# Mutating a minibinder against a Yersinia DUF2513 protein

The target is a DUF2513 domain-containing protein from Yersinia.

Target sequence: MYQKNPELMHDILVKVTQLGVHDSGISPYQFSPHEPEYVGYQMMCMDDMDLVDAKKSNADDSEIKFDYIIVGLTPAGYEYLANH

Starting binder: NSMVAAAFLIAIGYVGEGNIEELIQKVIDWVKNELVLTEEDRKKFVDRGRNLKEEAKKLPDLSEKDRKELLRQLANQLAGVVLEAAEAQSKMLQ

This is the structural model for those sequences.
């Protein structure tokens, strides 16, 4: 079905380092032309790998299966970014 | 210089209130003294680092919740400086 995409995962990690002081986080909708559900799947995998600080969207009205908000990197996330 | 940038990213992952200012200063010194950059880029990244260092001075005056949030934001942004400065050098040397 969906599979891990290392290039997209790297792009997600880099985008977290670009968060400003008042930004709410990184959502699956910010990586066009990739489909948001596919991006959300990558975020779920990254959360499962302990690379990111994420919360699953509490949207009763969420339009995608994997709706995550990423707010930061864990120590493992920084290490992954440093080595990939 | 990618090895130094990688070392900074790893260090940022373990940063705390007690060492964030020192780590920011080490990044500033690396940008000033080690990277090959245009004067415009060097000034830009040094200024961003100095702003982060000034923000870090606010940590002792914040509630525990606000300290954790500011620390996370400082780590994110410092990593951004490291990555962008390393990339700027790479493009200059191409």
């Amino acid at each position: 079905m969906y599979q891990k995409n290392p290039e997209l995962m790297h792009d997600i990690l880099v985008k977290v380092t670009q968060l400003g002081v008042h930004d709410s986080g990184i959502s699956p909708y910010q990586f066009s032309p990739h489909e948001p559900e596919y991006v959300g799947y990558q975020m779920m995998c990254m959360d499962d790998m302990d690379l990111v600080d994420a919360k699953k969207s509490n949207a009763d009205d969420s339009e995608i299966k994997f709706d995550y908000i990423i707010v930061g990197l864990t120590p493992a996330g920084y290490e992954y970014l440093a080595n990939h | 210089n990618s090895m130094v940038a990688a070392a900074f990213l790893i260090a940022i992952g373990y940063v705390g209130e007690g060492n964030i200012e020192e780590l920011i200063q080490k990044v500033i010194d690396w940008v000033k003294n080690e990277l090959v950059l245009t004067e415009e880029d060097r000034k830009k990244f040094v200024d961003r680092g100095r702003n982060l260092k000034e923000e870090a001075k606010k940590l002792p005056d914040l509630s525990e919740k606000d300290r954790k949030e500011l620390l996370r934001q400082l780590a994110n942004q410092l990593a951004g400086v490291v990555l962008e400065a390393a990339e700027a050098q790479s493009k200059m040397l191409q």

Every structure and outcome here is a computed prediction, with no measurement behind it.

## Tyrosine in place of Arg72

Problem: How should this variant rank against the starting design in predicted binding?

Solution: Far below it. The binder's Arg72, in helix 4, packs against target Val71. Tyrosine yields no reliable pose, perhaps because a rigid ring cannot follow arginine's flexible path.

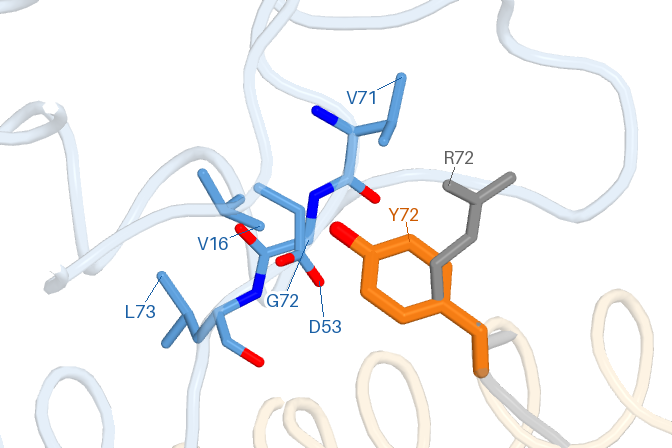
Tyrosine (orange) in place of Arg72 (gray), overlaid on the earlier pose, with target residues including Val71 and Gly72 in blue. Throughout, dashed lines are the polar contacts of just the one model drawn; some don't hold up in repeat predictions, and the text doesn't count them.

## Glycine in place of Ala79

Problem: Is this mutation predicted to help binding, or is it a liability?

Solution: A liability. The binder's Ala79, in helix 4, rests against target Thr17 and Tyr78, whereas glycine only grazes Thr17. The missing methyl probably leaves a gap.

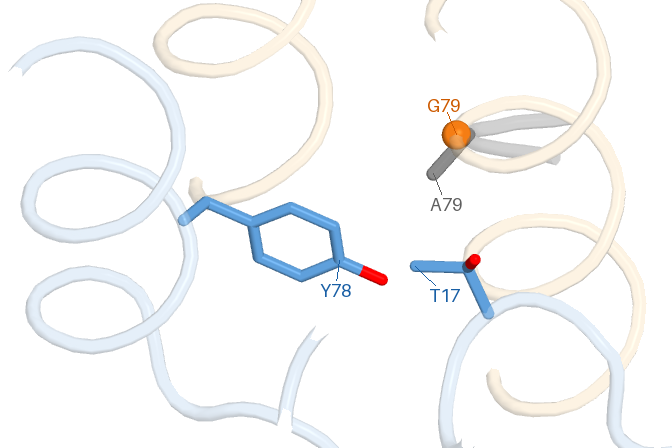
Glycine in place of Ala79, beside target Thr17 and Tyr78.

## Leucine in place of Ala79

Problem: Would leucine here be expected to hold the target more firmly?

Solution: No, far less firmly. Alanine's fit against target Thr17 and Tyr78 gives way to an uncertain pose, suggesting that leucine overfills the space.

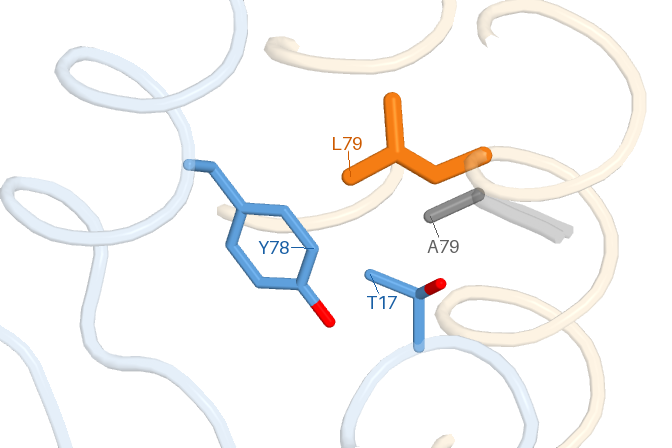
Leucine in place of Ala79, beside target Thr17 and Tyr78.

## Leucine in place of Gly13

Problem: True or false: this mutation costs predicted binding.

Solution: True, and heavily. The binder's Gly13, in helix 1, just brushes target Pro75 and Tyr78. Leucine leaves no dependable pose, so that light touch may signal a lack of room.

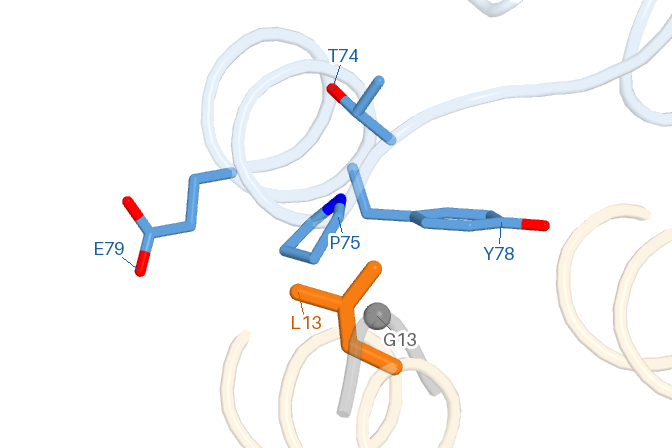
Leucine in place of Gly13, near target Pro75 and Tyr78.

## Lysine in place of Asn76

Problem: Is this variant a predicted improvement over the incumbent, the best design so far?

Solution: No, it falls far behind. The binder's Asn76, in helix 4, hydrogen-bonds to target Tyr78 and the backbone of target Val71. Lysine makes no lasting contact, and the binder sits differently. An amide both donates and accepts hydrogen bonds, which lysine's amine probably cannot imitate.

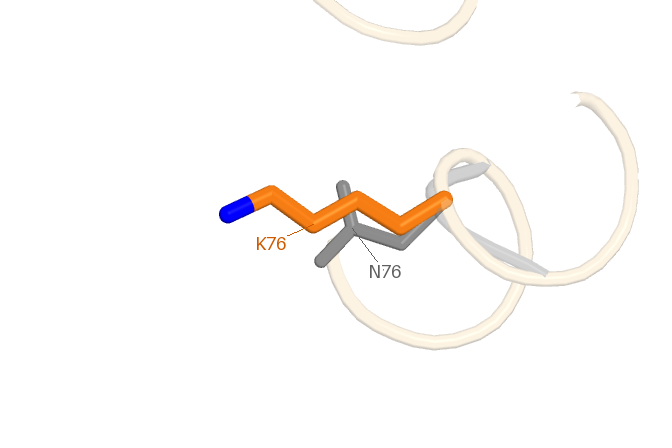
Lysine in place of Asn76, with the old binder overlaid on the new pose and no target residue near enough to draw.

## Glutamine in place of Ala79

Problem: What does this mutation do to predicted affinity?

Solution: It lowers it sharply. Where the binder's alanine meets target Thr17 and Tyr78, glutamine produces no convincing pose. Polar glutamine and greasy leucine fare alike, which points to size.

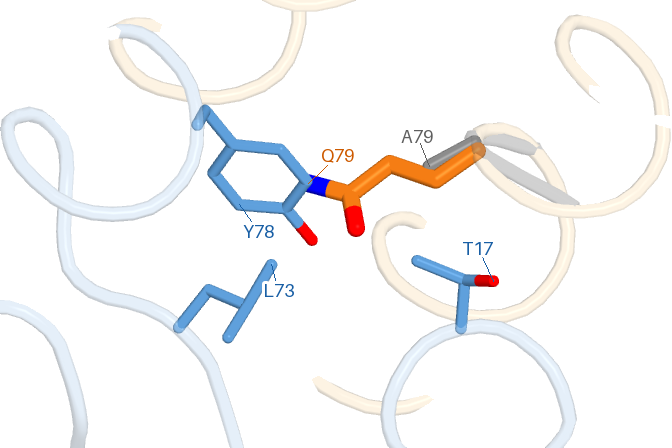
Glutamine in place of Ala79, overlaid on the earlier pose near target Thr17, Leu73 and Tyr78.

## Tryptophan in place of Gly13

Problem: Where does this variant rank against the incumbent in modelled binding?

Solution: Far below. Glycine's close approach to target Pro75 and Tyr78 is replaced by an unsettled pose. The bulky indole presumably forces the surfaces apart.

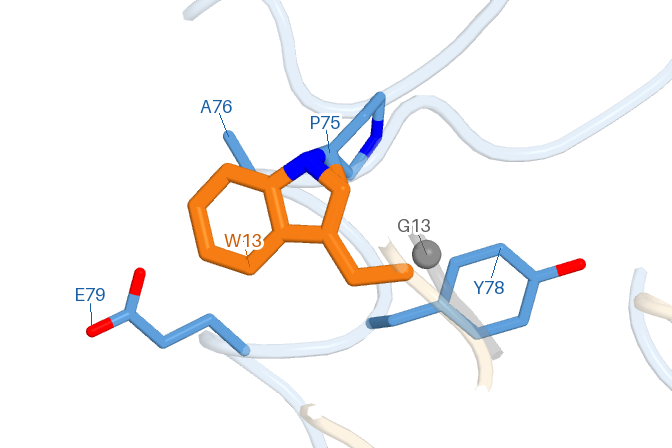
Tryptophan in place of Gly13, near target Pro75, Tyr78 and Glu79.

## Proline in place of Asn1

Problem: Does this mutation improve predicted binding, or harm it?

Solution: It improves it, and this variant becomes the incumbent. Asn1, on the binder's opening loop, has no stable target contact, while proline packs against target Ala82. Its compact, nonpolar ring plausibly suits that methyl group.

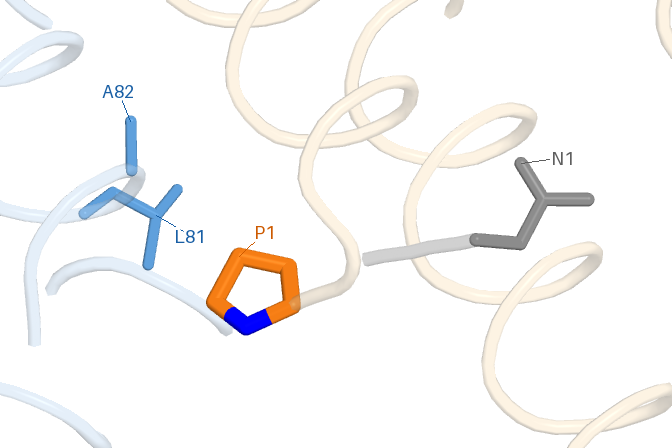
Proline in place of Asn1, with the old binder overlaid on the new pose, near target Leu81 and Ala82.

## Phenylalanine in place of Gly13

Problem: Would phenylalanine give a firmer predicted grip?

Solution: No, a much weaker one. Again no credible pose emerges, consistent with too little room between the binder's helix 1 and target Pro75 and Tyr78.

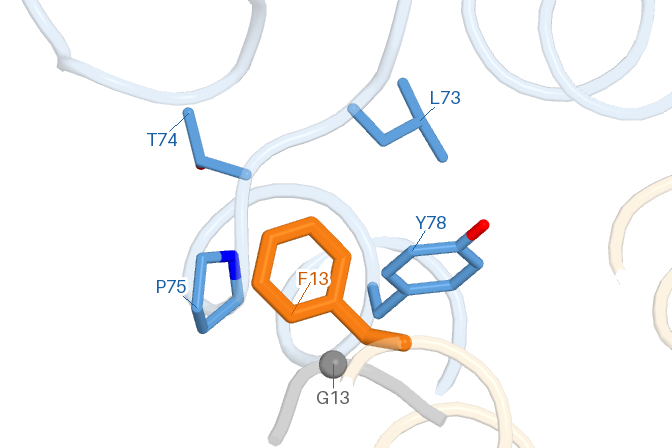
Phenylalanine in place of Gly13, near target Pro75 and Tyr78.

## Phenylalanine in place of Pro1

Problem: True or false: this mutation sacrifices predicted binding.

Solution: True, a great deal. Proline's contact with target Ala82 disappears, and phenylalanine finds no steady replacement. The binder's Leu83 also leaves target Leu81. Shape seems to matter here beyond hydrophobicity.

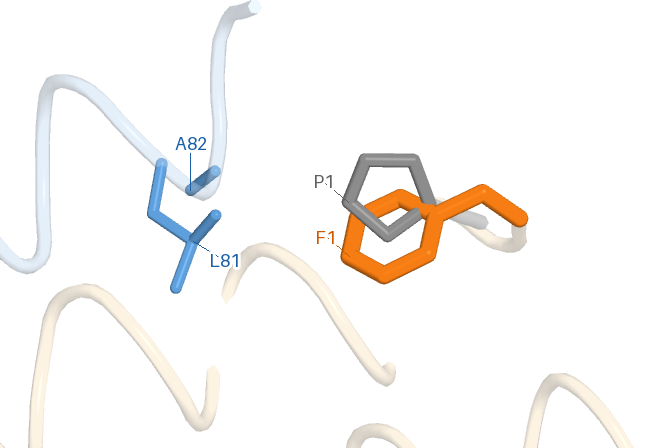
Phenylalanine in place of Pro1, near target Leu81 and Ala82.

## Serine in place of Gln77

Problem: Does this variant improve on the incumbent's predicted binding?

Solution: Yes, and it takes over, keeping Pro1. The binder's Gln77, in helix 4, only skims target Thr17, Leu19 and Val21. Serine hydrogen-bonds to the backbone of Leu19, its short side chain apparently matching the distance to this target loop.

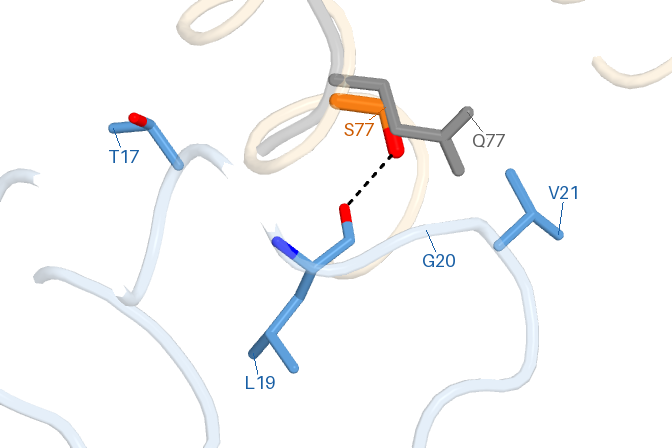
Serine in place of Gln77, beside target Thr17, Leu19, Gly20 and Val21.

## Leucine in place of Gly80

Problem: What happens to predicted affinity?

Solution: It drops steeply. The binder's Gly80, in helix 4, lightly touches target Thr17. With leucine the pose becomes unreliable, probably because the two helices lie too close to admit it.

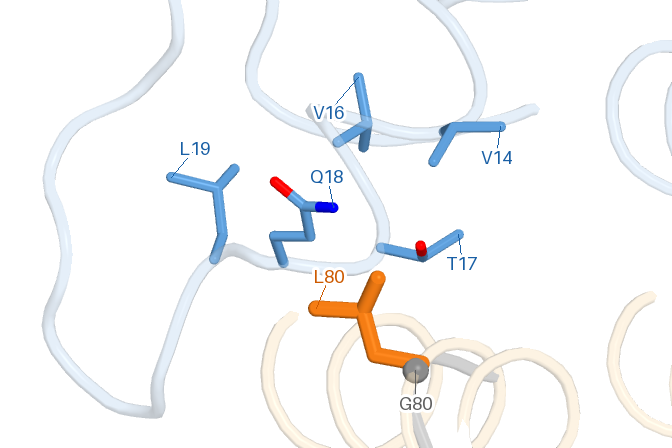
Leucine in place of Gly80, overlaid on the earlier pose near target Val16, Thr17 and Gln18.

## Lysine in place of Leu83

Problem: How does this variant rank against the incumbent in predicted binding?

Solution: Below it. The binder's Leu83, in helix 4, packs against target Thr17 and Leu81, but lysine retains only Leu81. A branched, uncharged side chain likely covers this patch better.

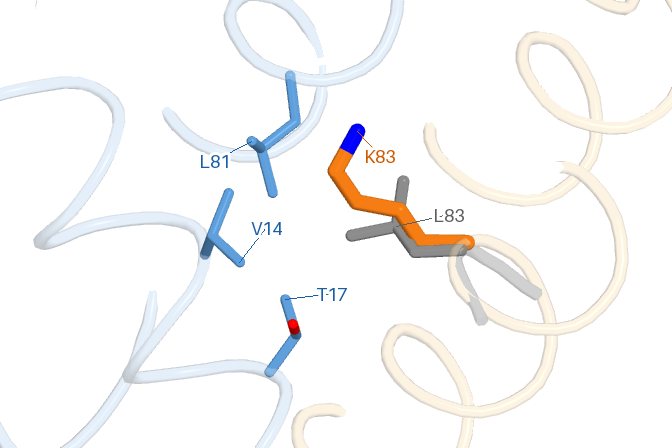
Lysine in place of Leu83, near target Val14, Thr17 and Leu81.

## Valine in place of Ile12

Problem: Is this mutation a predicted gain or a liability?

Solution: A serious liability. Both residues pack against target Tyr78 from the binder's helix 1, but helix 4 changes its contacts. Binder Arg72 leaves target Gly72, binder Ala75 loses its backbone hydrogen bond to target Tyr78, and binder Asn76 switches its hydrogen bond from the backbone of target Val71 to that of Val16. Isoleucine's extra carbon may brace this arrangement.

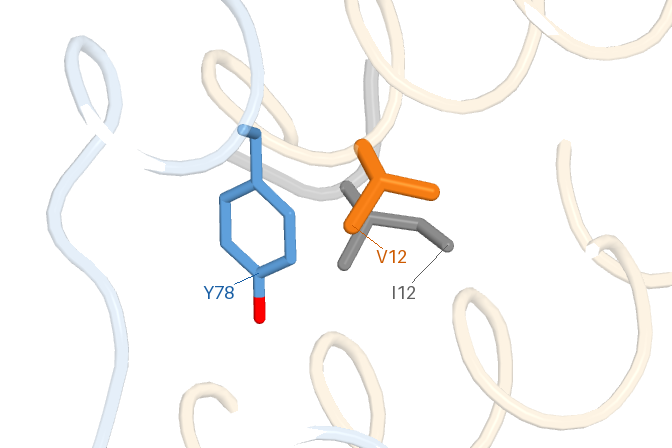
Valine in place of Ile12, beside target Tyr78.

## Phenylalanine in place of Tyr14

Problem: Would this variant be expected to hold on more tightly?

Solution: No, far less tightly. Either ring packs against target Pro75 from the binder's helix 1, but only tyrosine hydrogen-bonds to target Glu79. Binder Arg72 and Asn76 gain hydrogen bonds to target Val71 and Tyr78 respectively, while Arg72 leaves target Gly72 and binder Ala75 loses its bond to Tyr78. The hydroxyl may help position the binder.

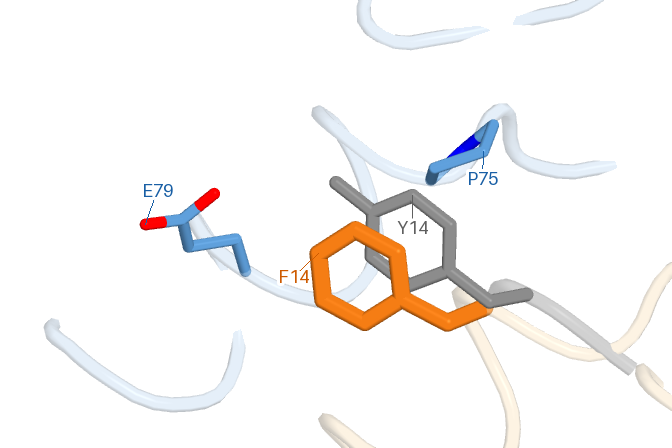
Phenylalanine in place of Tyr14, beside target Pro75 and Glu79.

## Histidine in place of Leu9

Problem: True or false: this mutation weakens predicted binding.

Solution: True, severely. The binder's Leu9, in helix 1, lies against target Leu81 and Ala82. Histidine gives no trustworthy pose, its polar ring probably ill-suited to this hydrophobic surface.

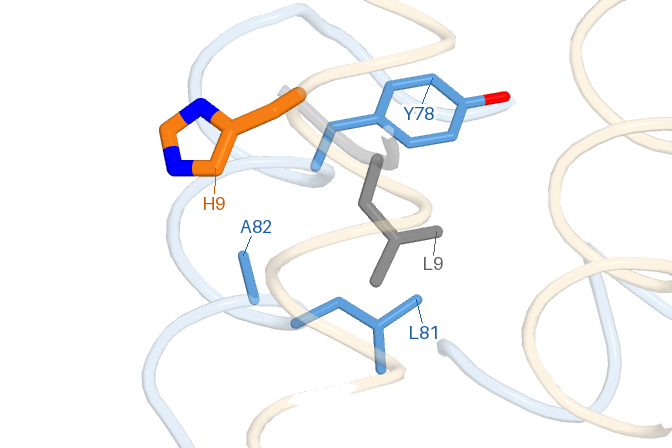
Histidine in place of Leu9, overlaid on the earlier pose near target Tyr78, Leu81 and Ala82.

## Lysine in place of Ala75

Problem: Is this variant a predicted improvement over the incumbent?

Solution: Yes, and it becomes the incumbent, keeping Pro1 and Ser77. Both residues, in the binder's helix 4, hydrogen-bond through their backbone to target Tyr78. Neighbouring Asn76 now packs against target Leu19, but lysine itself adds no contact, so the cause of the gain is unclear.

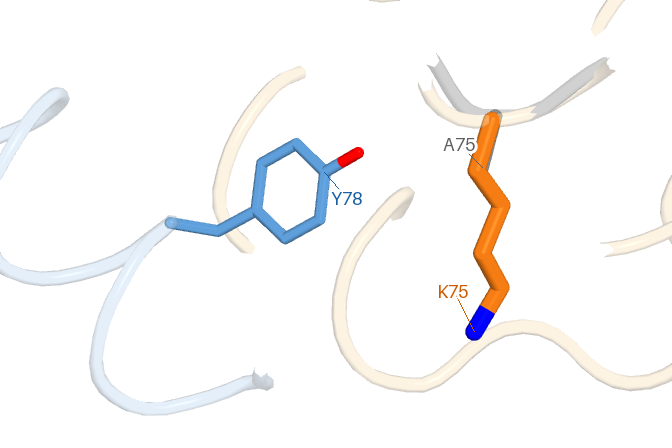
Lysine in place of Ala75, beside target Tyr78.

## Valine in place of Leu9

Problem: What does this mutation do to expected affinity?

Solution: It leaves it about unchanged, so the incumbent stays. The binder's Leu9 packs against target Tyr78, Leu81 and Ala82, and valine misses only Leu81. Binder Ala79 leaves target Tyr78, while binder Leu83 picks up target Leu81 and binder Tyr14 packs against target Glu79. These shifts may balance out.

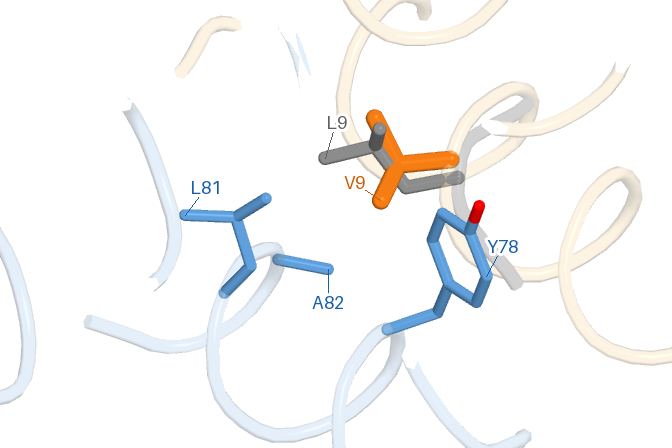
Valine in place of Leu9, beside target Tyr78, Leu81 and Ala82.

## The resulting design

The best design carries proline in place of Asn1, lysine in place of Ala75 and serine in place of Gln77. It ranks far above the start in predicted binding, with a confidently modelled interface.

Final binder: PSMVAAAFLIAIGYVGEGNIEELIQKVIDWVKNELVLTEEDRKKFVDRGRNLKEEAKKLPDLSEKDRKELLRQLKNSLAGVVLEAAEAQSKMLQ

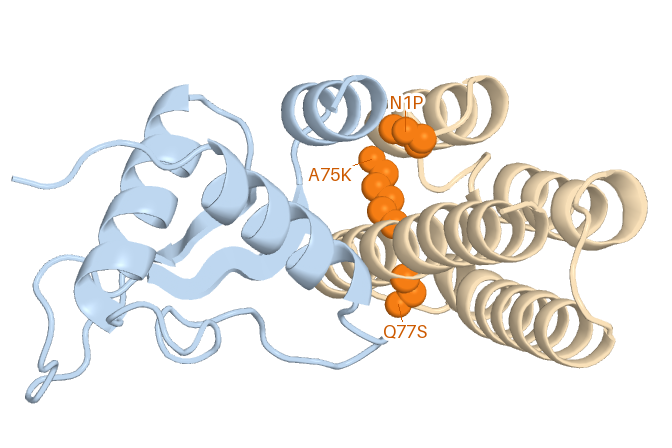
The final complex, with the target pale blue, the binder pale orange and the mutated side chains as orange spheres.

## What this target wants

The predictions favor a close fit by the binder's helices 1 and 4 around target Tyr78. Nonpolar residues suit the neighbouring patch at target Leu81 and Ala82: proline at binder position 1 and leucine or valine at 9, with binder Ala6 and Ile10 also packing there, though untested. Ile12 suits the contact with target Tyr78, Tyr14 that with target Pro75, and Leu83 that with target Thr17.

Along the target's strand at Val71 and loop at Leu19, the predictions favor binder Arg72 for packing, and the short polar Asn76 and Ser77 for hydrogen bonds to target backbone. Lysine is preferred to alanine at binder position 75, for uncertain reasons.

Above all, they favor keeping the tight spots small: glycine at binder positions 13 and 80, and alanine at 79. They disfavor bulk there, aromatic rings at 1 and 72, histidine at 9, lysine at 76 or 83, and trimming Ile12, Tyr14 or Ala79 by even one carbon or hydroxyl.